# Designing a nanobody against a bacteriocin immunity protein

The target is a bacteriocin immunity protein from Lacticaseibacillus.

Target sequence: MKSVKNTSSKVKWFSGGNDRRQQAIEIINKLIDCPEVNQSDALLSKLDGYREELTQQKQSVPFILSRMNVDVGKSIQDNSVTLSDTANALVDELGQLSQIHWGY

Starting nanobody, numbered sequentially along the chain: QVQLQESGGGLVQAGGSLTLSCAVSGLTNDKIVLGWFRQAPGKEREFVAAIKWSDGSTYYTDSVKGRFTISRDNAKNTVFLQMNSLKPEDTAVYYCAALRSLTLRGSDPPEFYRYWGQGTQVTVSS

Backbone model:
Amino acid sequence: MKSVKNTSSKVKWFSGGNDRRQQAIEIINKLIDCPEVNQSDALLSKLDGYREELTQQKQSVPFILSRMNVDVGKSIQDNSVTLSDTANALVDELGQLSQIHWGY
Amino acid sequence: QVQLQESGGGLVQAGGSLTLSCAVSGLTNDKIVLGWFRQAPGKEREFVAAIKWSDGSTYYTDSVKGRFTISRDNAKNTVFLQMNSLKPEDTAVYYCAALRSLTLRGSDPPEFYRYWGQGTQVTVSS
């Protein structure tokens, strides 16, 4: 294939095991495994919805992650969820992942 | 945490029937979907059927509809896959898997399933 979009594009938003989409799904899965997260219907529903959006690829991965990080942060506050150290680290990873610009 | 163990695989003639079981342990709430996947030699793992633990709703891939039935026994924490009218193309390793979710959206991809059994072989001879 002459122009695999991941090599000629200035933004590489999907490629192999370093794909931001795949990394986001992994982090979301781990976050959902945290008991305080999966016991909150509101938070679980938000994370589940964004996980599905990431597989559908109807919007760019950076746009999905930007919306997700705001929505998840608000849901944690609105539902008074007290995150464990593990869950806090995962939320931090999601925040850091949304700030990476592929192909720049 | 959640642990899954399959049993019931074996060799069966085409047209025959077989029941797979998946023992589930470590559940802390009912917000979970249990699924069966299968993988034939040289092929990708594919979705077969799923059941939502909380309400028993089910979803099947088209190739098994009418032949396979997924069910659960809450008292035994067990999920079953009853397979009838088996065909040689049903030959595969069958995996029980679990996904934390409030909804059953049809087939979810395998990367959503965090917990997997070790698999049980089903071989359908012609």

All structures and binding effects here come from computation rather than measurement.

## Trial 1

Problem: The starting nanobody is the working design. Its Asn29 (CDR1) hydrogen-bonds to target Asn38; in CDR3, Leu99 grazes target Arg51 and Tyr115 hydrogen-bonds to target Asp33. What does p.Asn29Gln + p.Leu99Tyr + p.Tyr115Phe do?

Solution: Predicted binding is reduced, and the mutations are dropped. Gln29 keeps its bond and Tyr99 rests against Arg51, but Phe115 lacks the hydroxyl that engages Asp33, a possible cause.

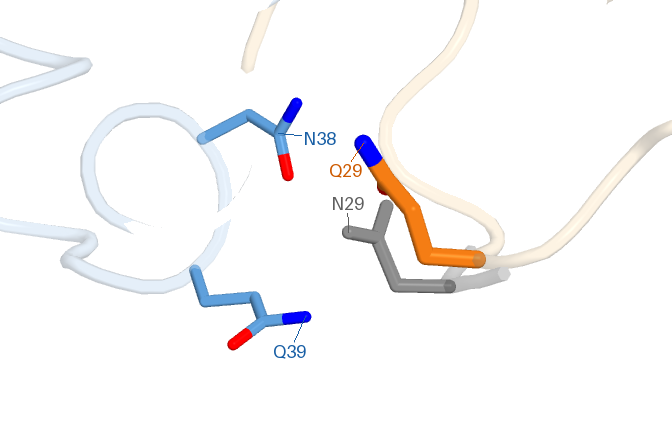
Close-up of p.Asn29Gln with target Asn38 and Gln39 (old side chain gray, new orange, target blue). These views use one predicted model apiece and draw its polar contacts as dashes; some don't hold up in repeat predictions, and the text doesn't count them.

## Trial 2

Problem: In CDR3, Ser101 hydrogen-bonds to target Asp48, and Leu102 lies against target Asp41, Leu44 and Ser45. How does p.Ser101Ile + p.Leu102Met fare?

Solution: It is a far poorer predicted binder and is discarded. No reliable binding arrangement emerges. Isoleucine cannot replace serine's hydrogen bond, though either mutation could be responsible.

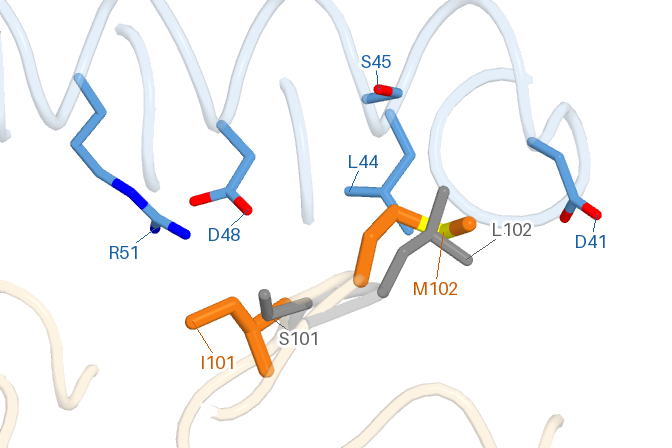
p.Ser101Ile + p.Leu102Met with target Asp41, Leu44, Ser45, Asp48 and Arg51.

## Trial 3

Problem: Phe112 in CDR3 contacts target Ile25, Arg51, Glu52 and Thr55. What follows from p.Phe112Thr?

Solution: The mutation is predicted to improve binding and joins the working design. Thr112 still meets Arg51 and Thr55, its backbone bonds to target Asn29, and binder Pro109 settles against Thr55. A small side chain may suit this largely polar patch better than a ring.

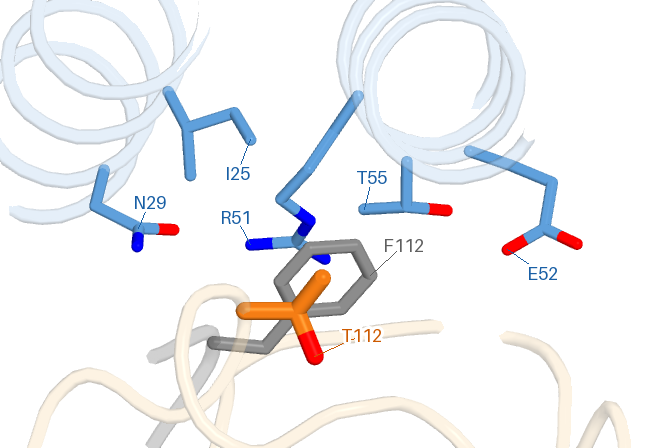
p.Phe112Thr with target Ile25, Asn29, Arg51, Glu52 and Thr55.

## Trial 4

Problem: Arg105 in CDR3 forms a salt bridge with target Asp48 and leans on target Glu52, while Tyr115 bonds to target Asp33. What is the effect of p.Arg105Ile + p.Tyr115Leu?

Solution: The pair is predicted to weaken binding greatly and is not kept. The complex cannot be modelled with confidence. Both replacements put hydrocarbon beside acidic groups, but their effects cannot be separated.

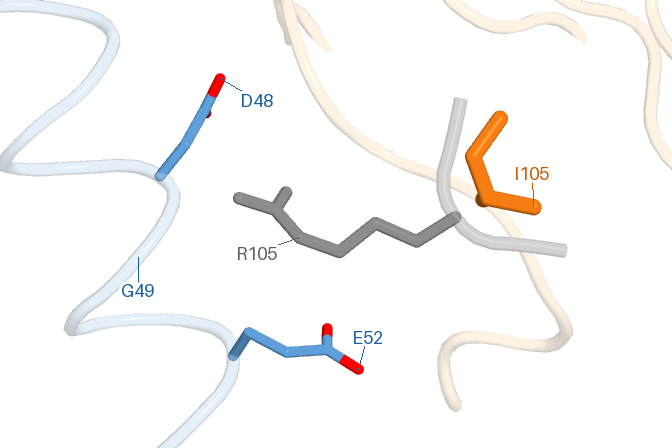
p.Arg105Ile with target Asp48, Gly49 and Glu52.

## Trial 5

Problem: Leu99 grazes target Arg51. Arg100 in CDR3 contacts target Ile32 and Asn38, pairs with target Asp33, and bonds to Arg51 through its backbone. What happens with p.Leu99Tyr + p.Arg100Tyr?

Solution: The change is computed to be unfavorable and is dropped. Tyr99 hardly reaches Arg51. Tyr100 adds contact with target Leu44 but gives up Asp33, and CDR1 contacts rearrange; either disturbance may contribute.

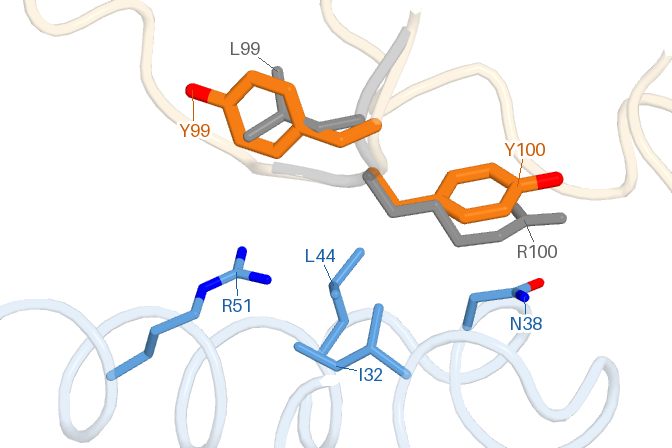
p.Leu99Tyr + p.Arg100Tyr with target Ile32, Asn38, Leu44 and Arg51, the old binder laid onto the new pose.

## Trial 6

Problem: Arg114 in CDR3 rests on target Asn29 and forms a salt bridge with target Asp33. What does p.Arg114Lys do?

Solution: It is predicted to impair binding, so arginine stays. Lys114 preserves both interactions, leaving the decline unexplained by the contacts.

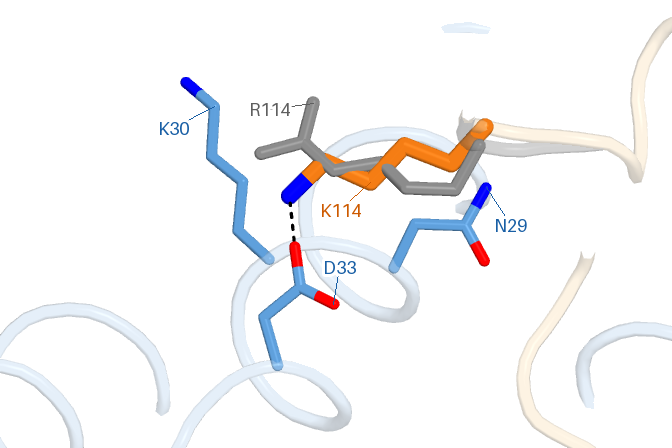
p.Arg114Lys with target Asn29, Lys30 and Asp33.

## Trial 7

Problem: Leu102 sits against target Asp41, Leu44 and Ser45. How does p.Leu102Lys change matters?

Solution: Predicted binding is sharply reduced, and leucine is retained. Lys102 touches Leu44 and hydrogen-bonds to Ser45 and, through its backbone, target Asp48, but forms no salt bridge with Asp41. Partly burying an unpaired charge probably costs more than these bonds return.

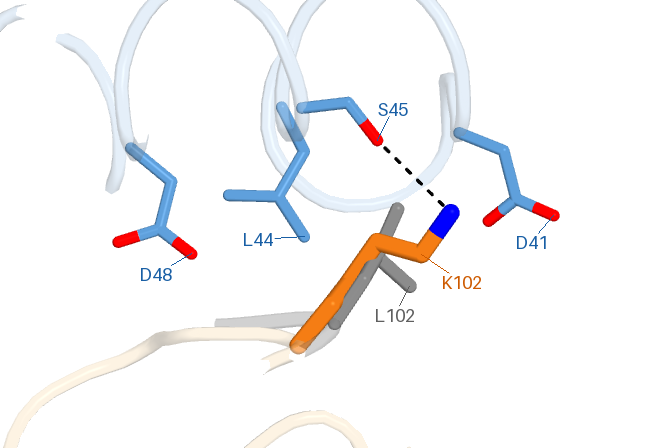
p.Leu102Lys with target Asp41, Leu44, Ser45 and Asp48.

## Trial 8

Problem: Ser101 hydrogen-bonds to target Asp48. What comes of p.Ser101Gly?

Solution: The variant is a poorer predicted binder and is set aside. Gly101 only brushes target Asp48 and Arg51. Although the binder's Leu102 backbone now bonds to Asp48, this apparently cannot make up for the missing hydroxyl or a more flexible loop.

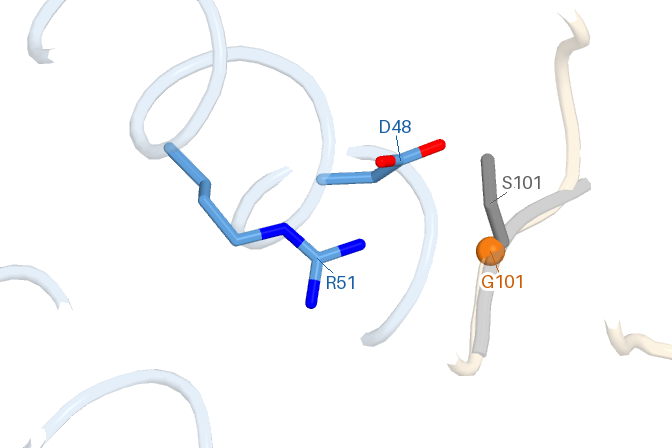
p.Ser101Gly with target Asp48 and Arg51.

## Trial 9

Problem: Binder Asn29 bonds to target Asn38, and Arg100 and Arg114 both pair with target Asp33. What results from p.Asn29Gly + p.Arg100Leu + p.Arg114Asn?

Solution: The combination is computed to be strongly unfavorable and is discarded. The model finds no trustworthy placement. Removing polar partners of Asn38 and Asp33 together may be too much, but no single mutation can be blamed.

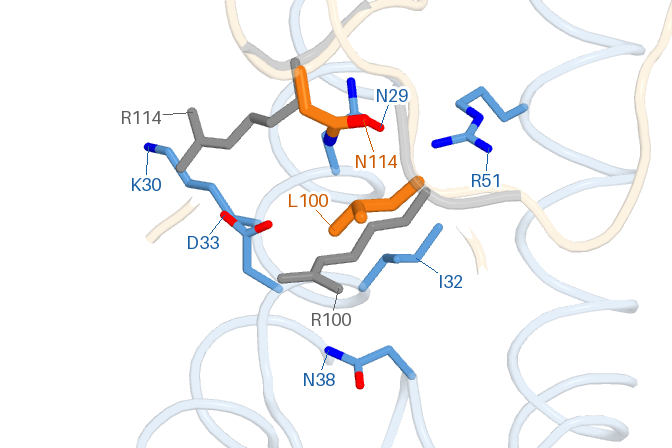
p.Arg100Leu + p.Arg114Asn with target Asn29, Ile32, Asp33 and Asn38, the variant laid onto the earlier design's pose.

## Trial 10

Problem: Arg114 and Tyr115 engage target Asp33 by salt bridge and hydrogen bond, respectively. How does p.Arg114Asn + p.Tyr115Lys perform?

Solution: Predicted binding is greatly reduced, and the working design stands. Asn114 now supplies the hydrogen bond and Lys115 the salt bridge. The contacts do not account for so large a loss; merely reaching Asp33 seems insufficient.

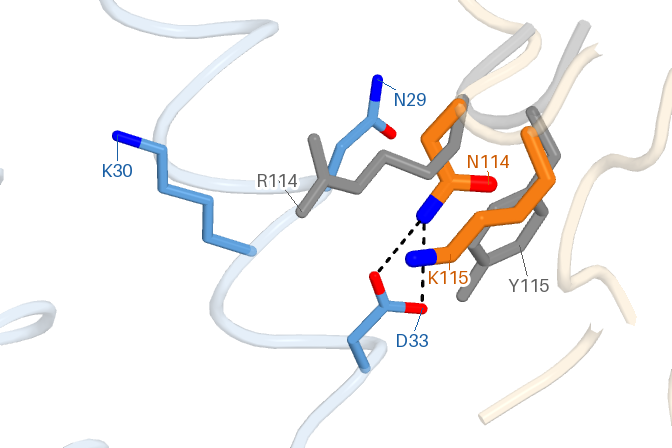
p.Arg114Asn + p.Tyr115Lys with target Asn29, Lys30 and Asp33.

## Trial 11

Problem: Arg105 pairs with target Asp48 and contacts target Glu52. What does p.Arg105Gly do?

Solution: Predicted binding is essentially unchanged, and the mutation is not adopted. Gly105 scarcely meets Glu52, while the binder's Leu102 backbone picks up Asp48. The salt bridge appears dispensable, perhaps because water competes for it.

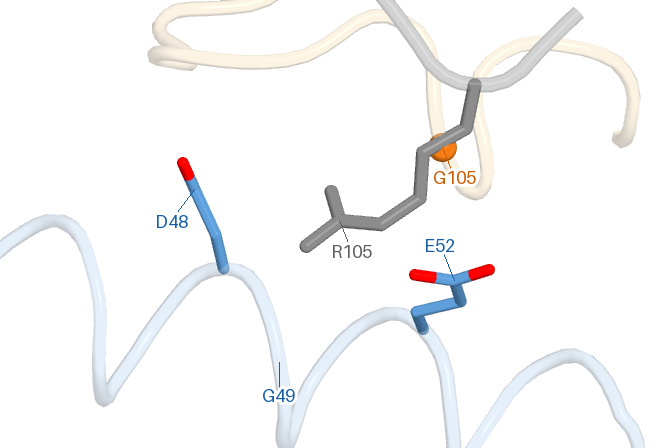
p.Arg105Gly with target Asp48, Gly49 and Glu52.

## Trial 12

Problem: In CDR3, Leu99 grazes target Arg51 and Thr103 grazes target Asp48. What is the result of p.Leu99Arg + p.Thr103Val?

Solution: The pair is predicted to strengthen binding, and both enter the working design. Arg99 forms a salt bridge with Asp48 despite the nearby positive charge of Arg51, while Val103 stays peripheral. The bridge is a plausible contributor, though it is not tested alone.

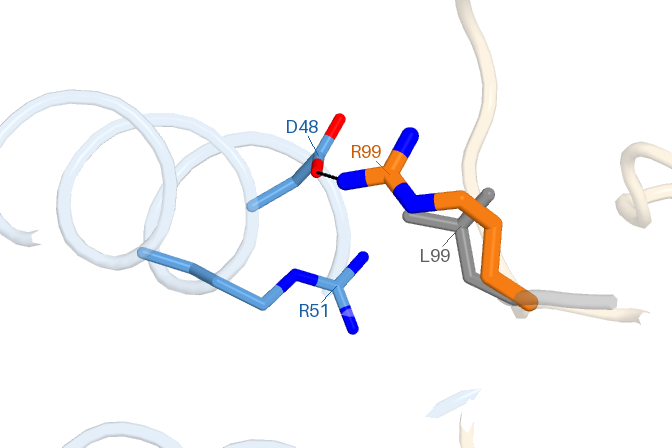
p.Leu99Arg with target Asp48 and Arg51.

## Trial 13

Problem: Arg100 contacts target Ile32 and Asn38 and pairs with target Asp33. Glu111 in CDR3 rests on target Ile25, its backbone bonded to target Asn29. What follows from p.Arg100Leu + p.Glu111Asp?

Solution: The pair is predicted to impair binding and is dropped. Leu100 keeps the packing but cannot bond to Asp33, and the shorter Asp111 loses Ile25. Either loss could matter.

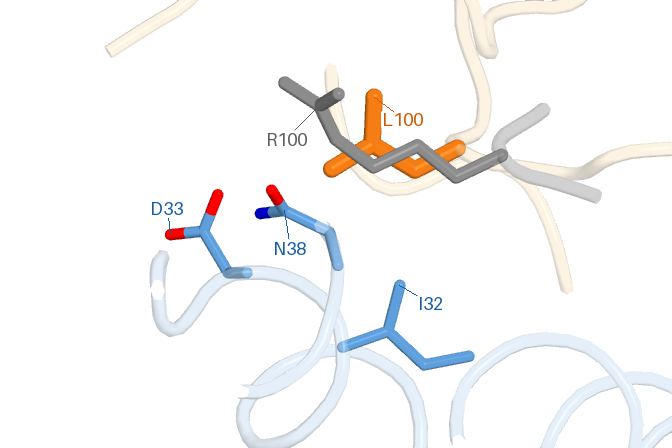
p.Arg100Leu with target Ile32, Asp33 and Asn38.

## Trial 14

Problem: Arg100 and Arg114 both pair with target Asp33, Arg114 also touches target Asn29 and Lys30, and Val103 skims target Asp48. How does p.Arg100His + p.Val103Thr + p.Arg114Ser fare?

Solution: This is a better predicted binder and becomes the working design. His100 and Ser114 hydrogen-bond to Asp33, and binder Tyr115 now packs against it too. His100 keeps target Ile32 and Asn38, while Thr103 remains marginal. Compact partners may fit around Asp33 more comfortably than long arginines.

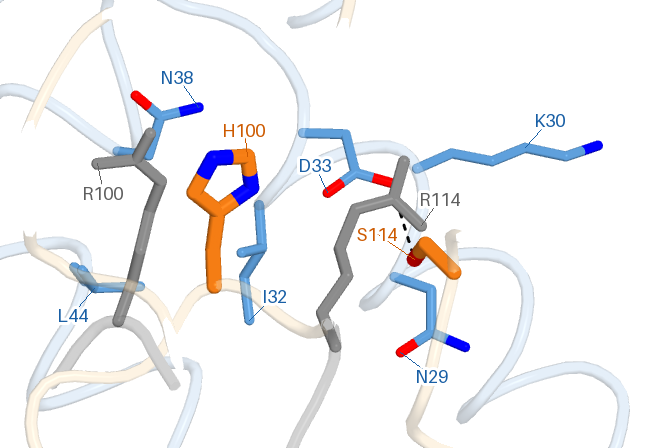
p.Arg100His + p.Arg114Ser with target Asn29, Lys30, Ile32, Asp33 and Asn38.

## Trial 15

Problem: Arg105 pairs with target Asp48, Thr112 meets target Arg51 by packing and a backbone bond, and Tyr113 in CDR3 has no lasting target contact. What does p.Arg105Gly + p.Thr112Ile + p.Tyr113Phe do?

Solution: Predicted binding stays about level, so nothing is carried forward. The binder shifts, Ile112 keeps only the packing, and Gly105 and Phe113 stay clear of the target. New bonds from the binder's backbone to target Asp48 and Glu52 may compensate.

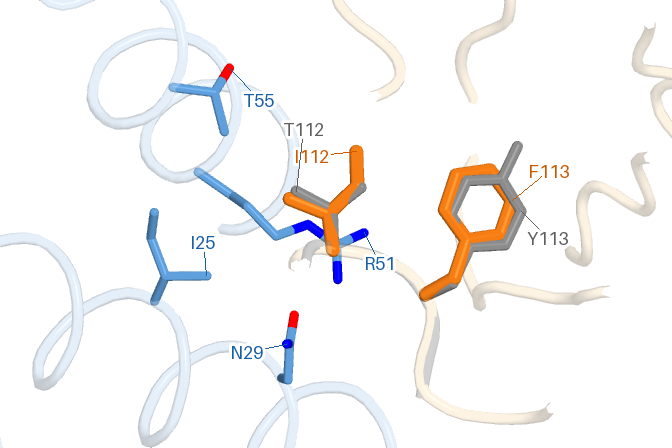
p.Thr112Ile + p.Tyr113Phe with target Ile25, Asn29, Arg51 and Thr55.

## Trial 16

Problem: Leu102 covers target Asp41, Leu44 and Ser45, Tyr113 makes no consistent contact, and Ser114 bonds to target Asp33. What happens with p.Leu102Pro + p.Tyr113His + p.Ser114Val?

Solution: Predicted binding is reduced, and the set is dropped. Pro102 trades Asp41 for target Asp48, His113 remains uninvolved, and Val114 touches target Asn29 but cannot bond to Asp33. The altered packing and the missing hydroxyl are both plausible causes.

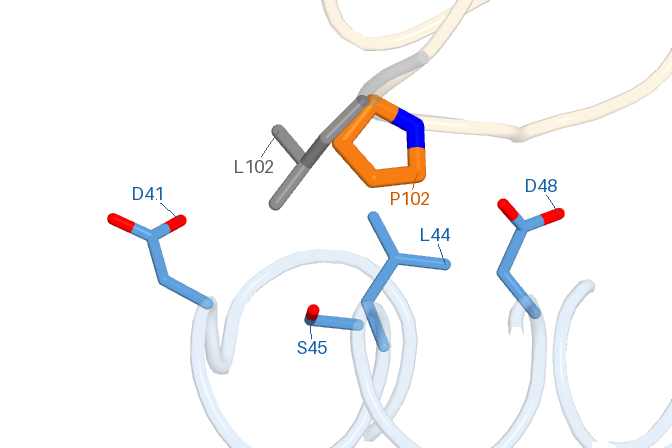
p.Leu102Pro with target Asp41, Leu44, Ser45 and Asp48.

## Trial 17

Problem: Leu102 occupies the same patch, Thr112 bonds to target Arg51 through its backbone, and Tyr113 is unengaged. What about p.Leu102Phe + p.Thr112Val + p.Tyr113Phe?

Solution: The set is computed to be unfavorable and is not kept. Phe102 retains leucine's partners and Phe113 stays unengaged, but Val112 loses the backbone bond and binder His100 releases target Asp33. The larger ring at 102 may displace the loop, though it is not tested separately.

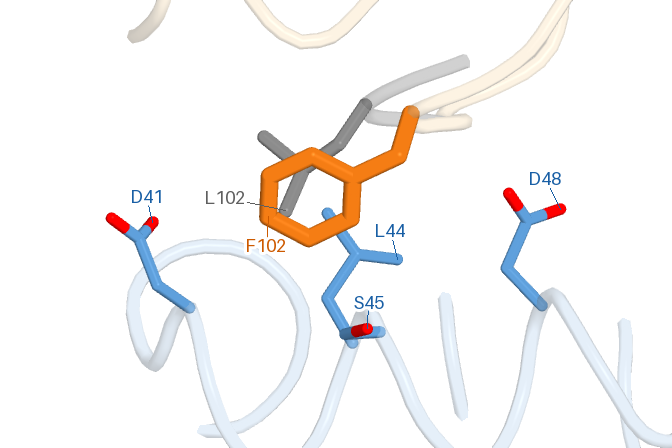
p.Leu102Phe with target Asp41, Leu44, Ser45 and Asp48.

## Trial 18

Problem: His100 contacts target Ile32 and Asn38 and hydrogen-bonds to target Asp33. What is the effect of p.His100Arg?

Solution: The reversal is predicted to weaken binding, so histidine stays. Arg100 regains its salt bridge, but binder Ser114 loses its bond to Asp33. Histidine is therefore favored in this setting, possibly because it lets neighbors share the aspartate.

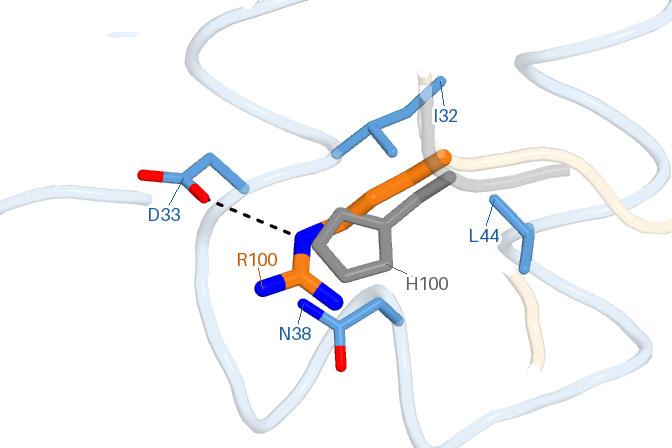
p.His100Arg with target Ile32, Asp33, Asn38 and Leu44.

## Trial 19

Problem: Arg105 pairs with target Asp48, Glu111 rests on target Ile25, and Tyr115 bonds to and packs against target Asp33. How does p.Arg105Glu + p.Glu111Leu + p.Tyr115Arg fare?

Solution: Predicted binding is about the same, and the working design stands. Glu105 only skims target Glu52, Leu111 contacts target Gln22 as well as Ile25, and Arg115 pairs with Asp33. Gains and losses may cancel.

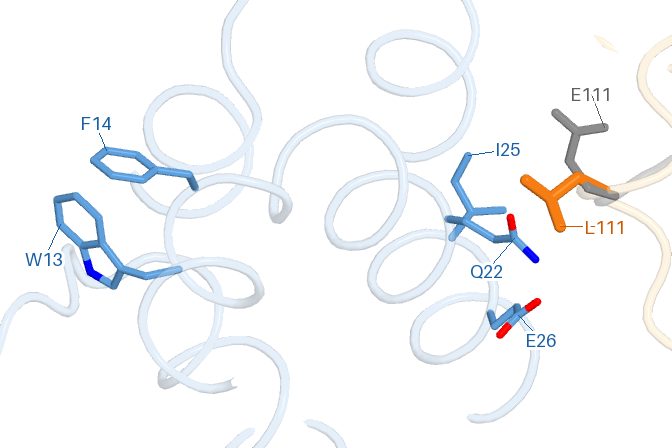
p.Glu111Leu with target Trp13, Phe14, Gln22, Ile25 and Glu26.

## The final design

The best design comes from trial 14. It carries p.Leu99Arg + p.Arg100His + p.Phe112Thr + p.Arg114Ser and is a far better predicted binder than the start, with a confidently modelled interface.

Final sequence: QVQLQESGGGLVQAGGSLTLSCAVSGLTNDKIVLGWFRQAPGKEREFVAAIKWSDGSTYYTDSVKGRFTISRDNAKNTVFLQMNSLKPEDTAVYYCAARHSLTLRGSDPPETYSYWGQGTQVTVSS

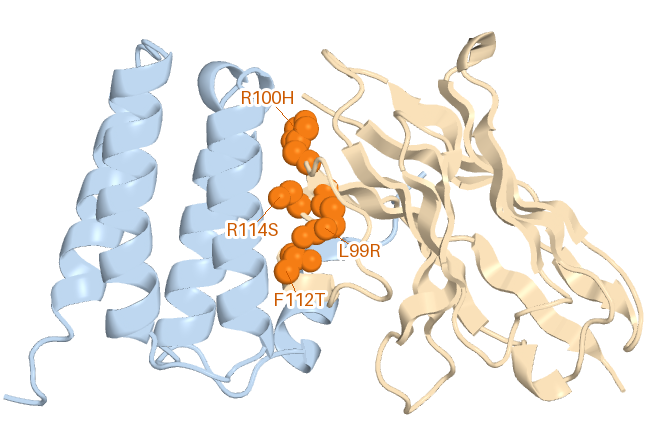
The final complex, target pale blue and binder pale orange, with side chains that differ from the start as orange spheres.

## What this target wants

The predictions favor a CDR3 that surrounds two aspartates on the target's helical surface. Target Asp33 takes hydrogen bonds from binder His100, Ser114 and Tyr115, while target Asp48 takes serine's hydroxyl at binder position 101 and a salt bridge from Arg99. Between them, binder His100 packs on target Ile32 and Asn38, and leucine at 102 is the favored cover for target Leu44. Threonine is preferred to phenylalanine at 112, beside target Arg51. In CDR1, binder Asn29 and Lys31 add polar contacts with target Asn38, Gln39 and Asp41.

Binder position 105 looks tolerant, and 103 and 113 contribute little direct contact. The predictions argue against lysine at 102, glycine at 101, arginine at 100 alongside Ser114 and, less certainly, nonpolar replacements for the partners of Asp33. They do not consistently reward salt bridges, so a charge needs to fit its surroundings.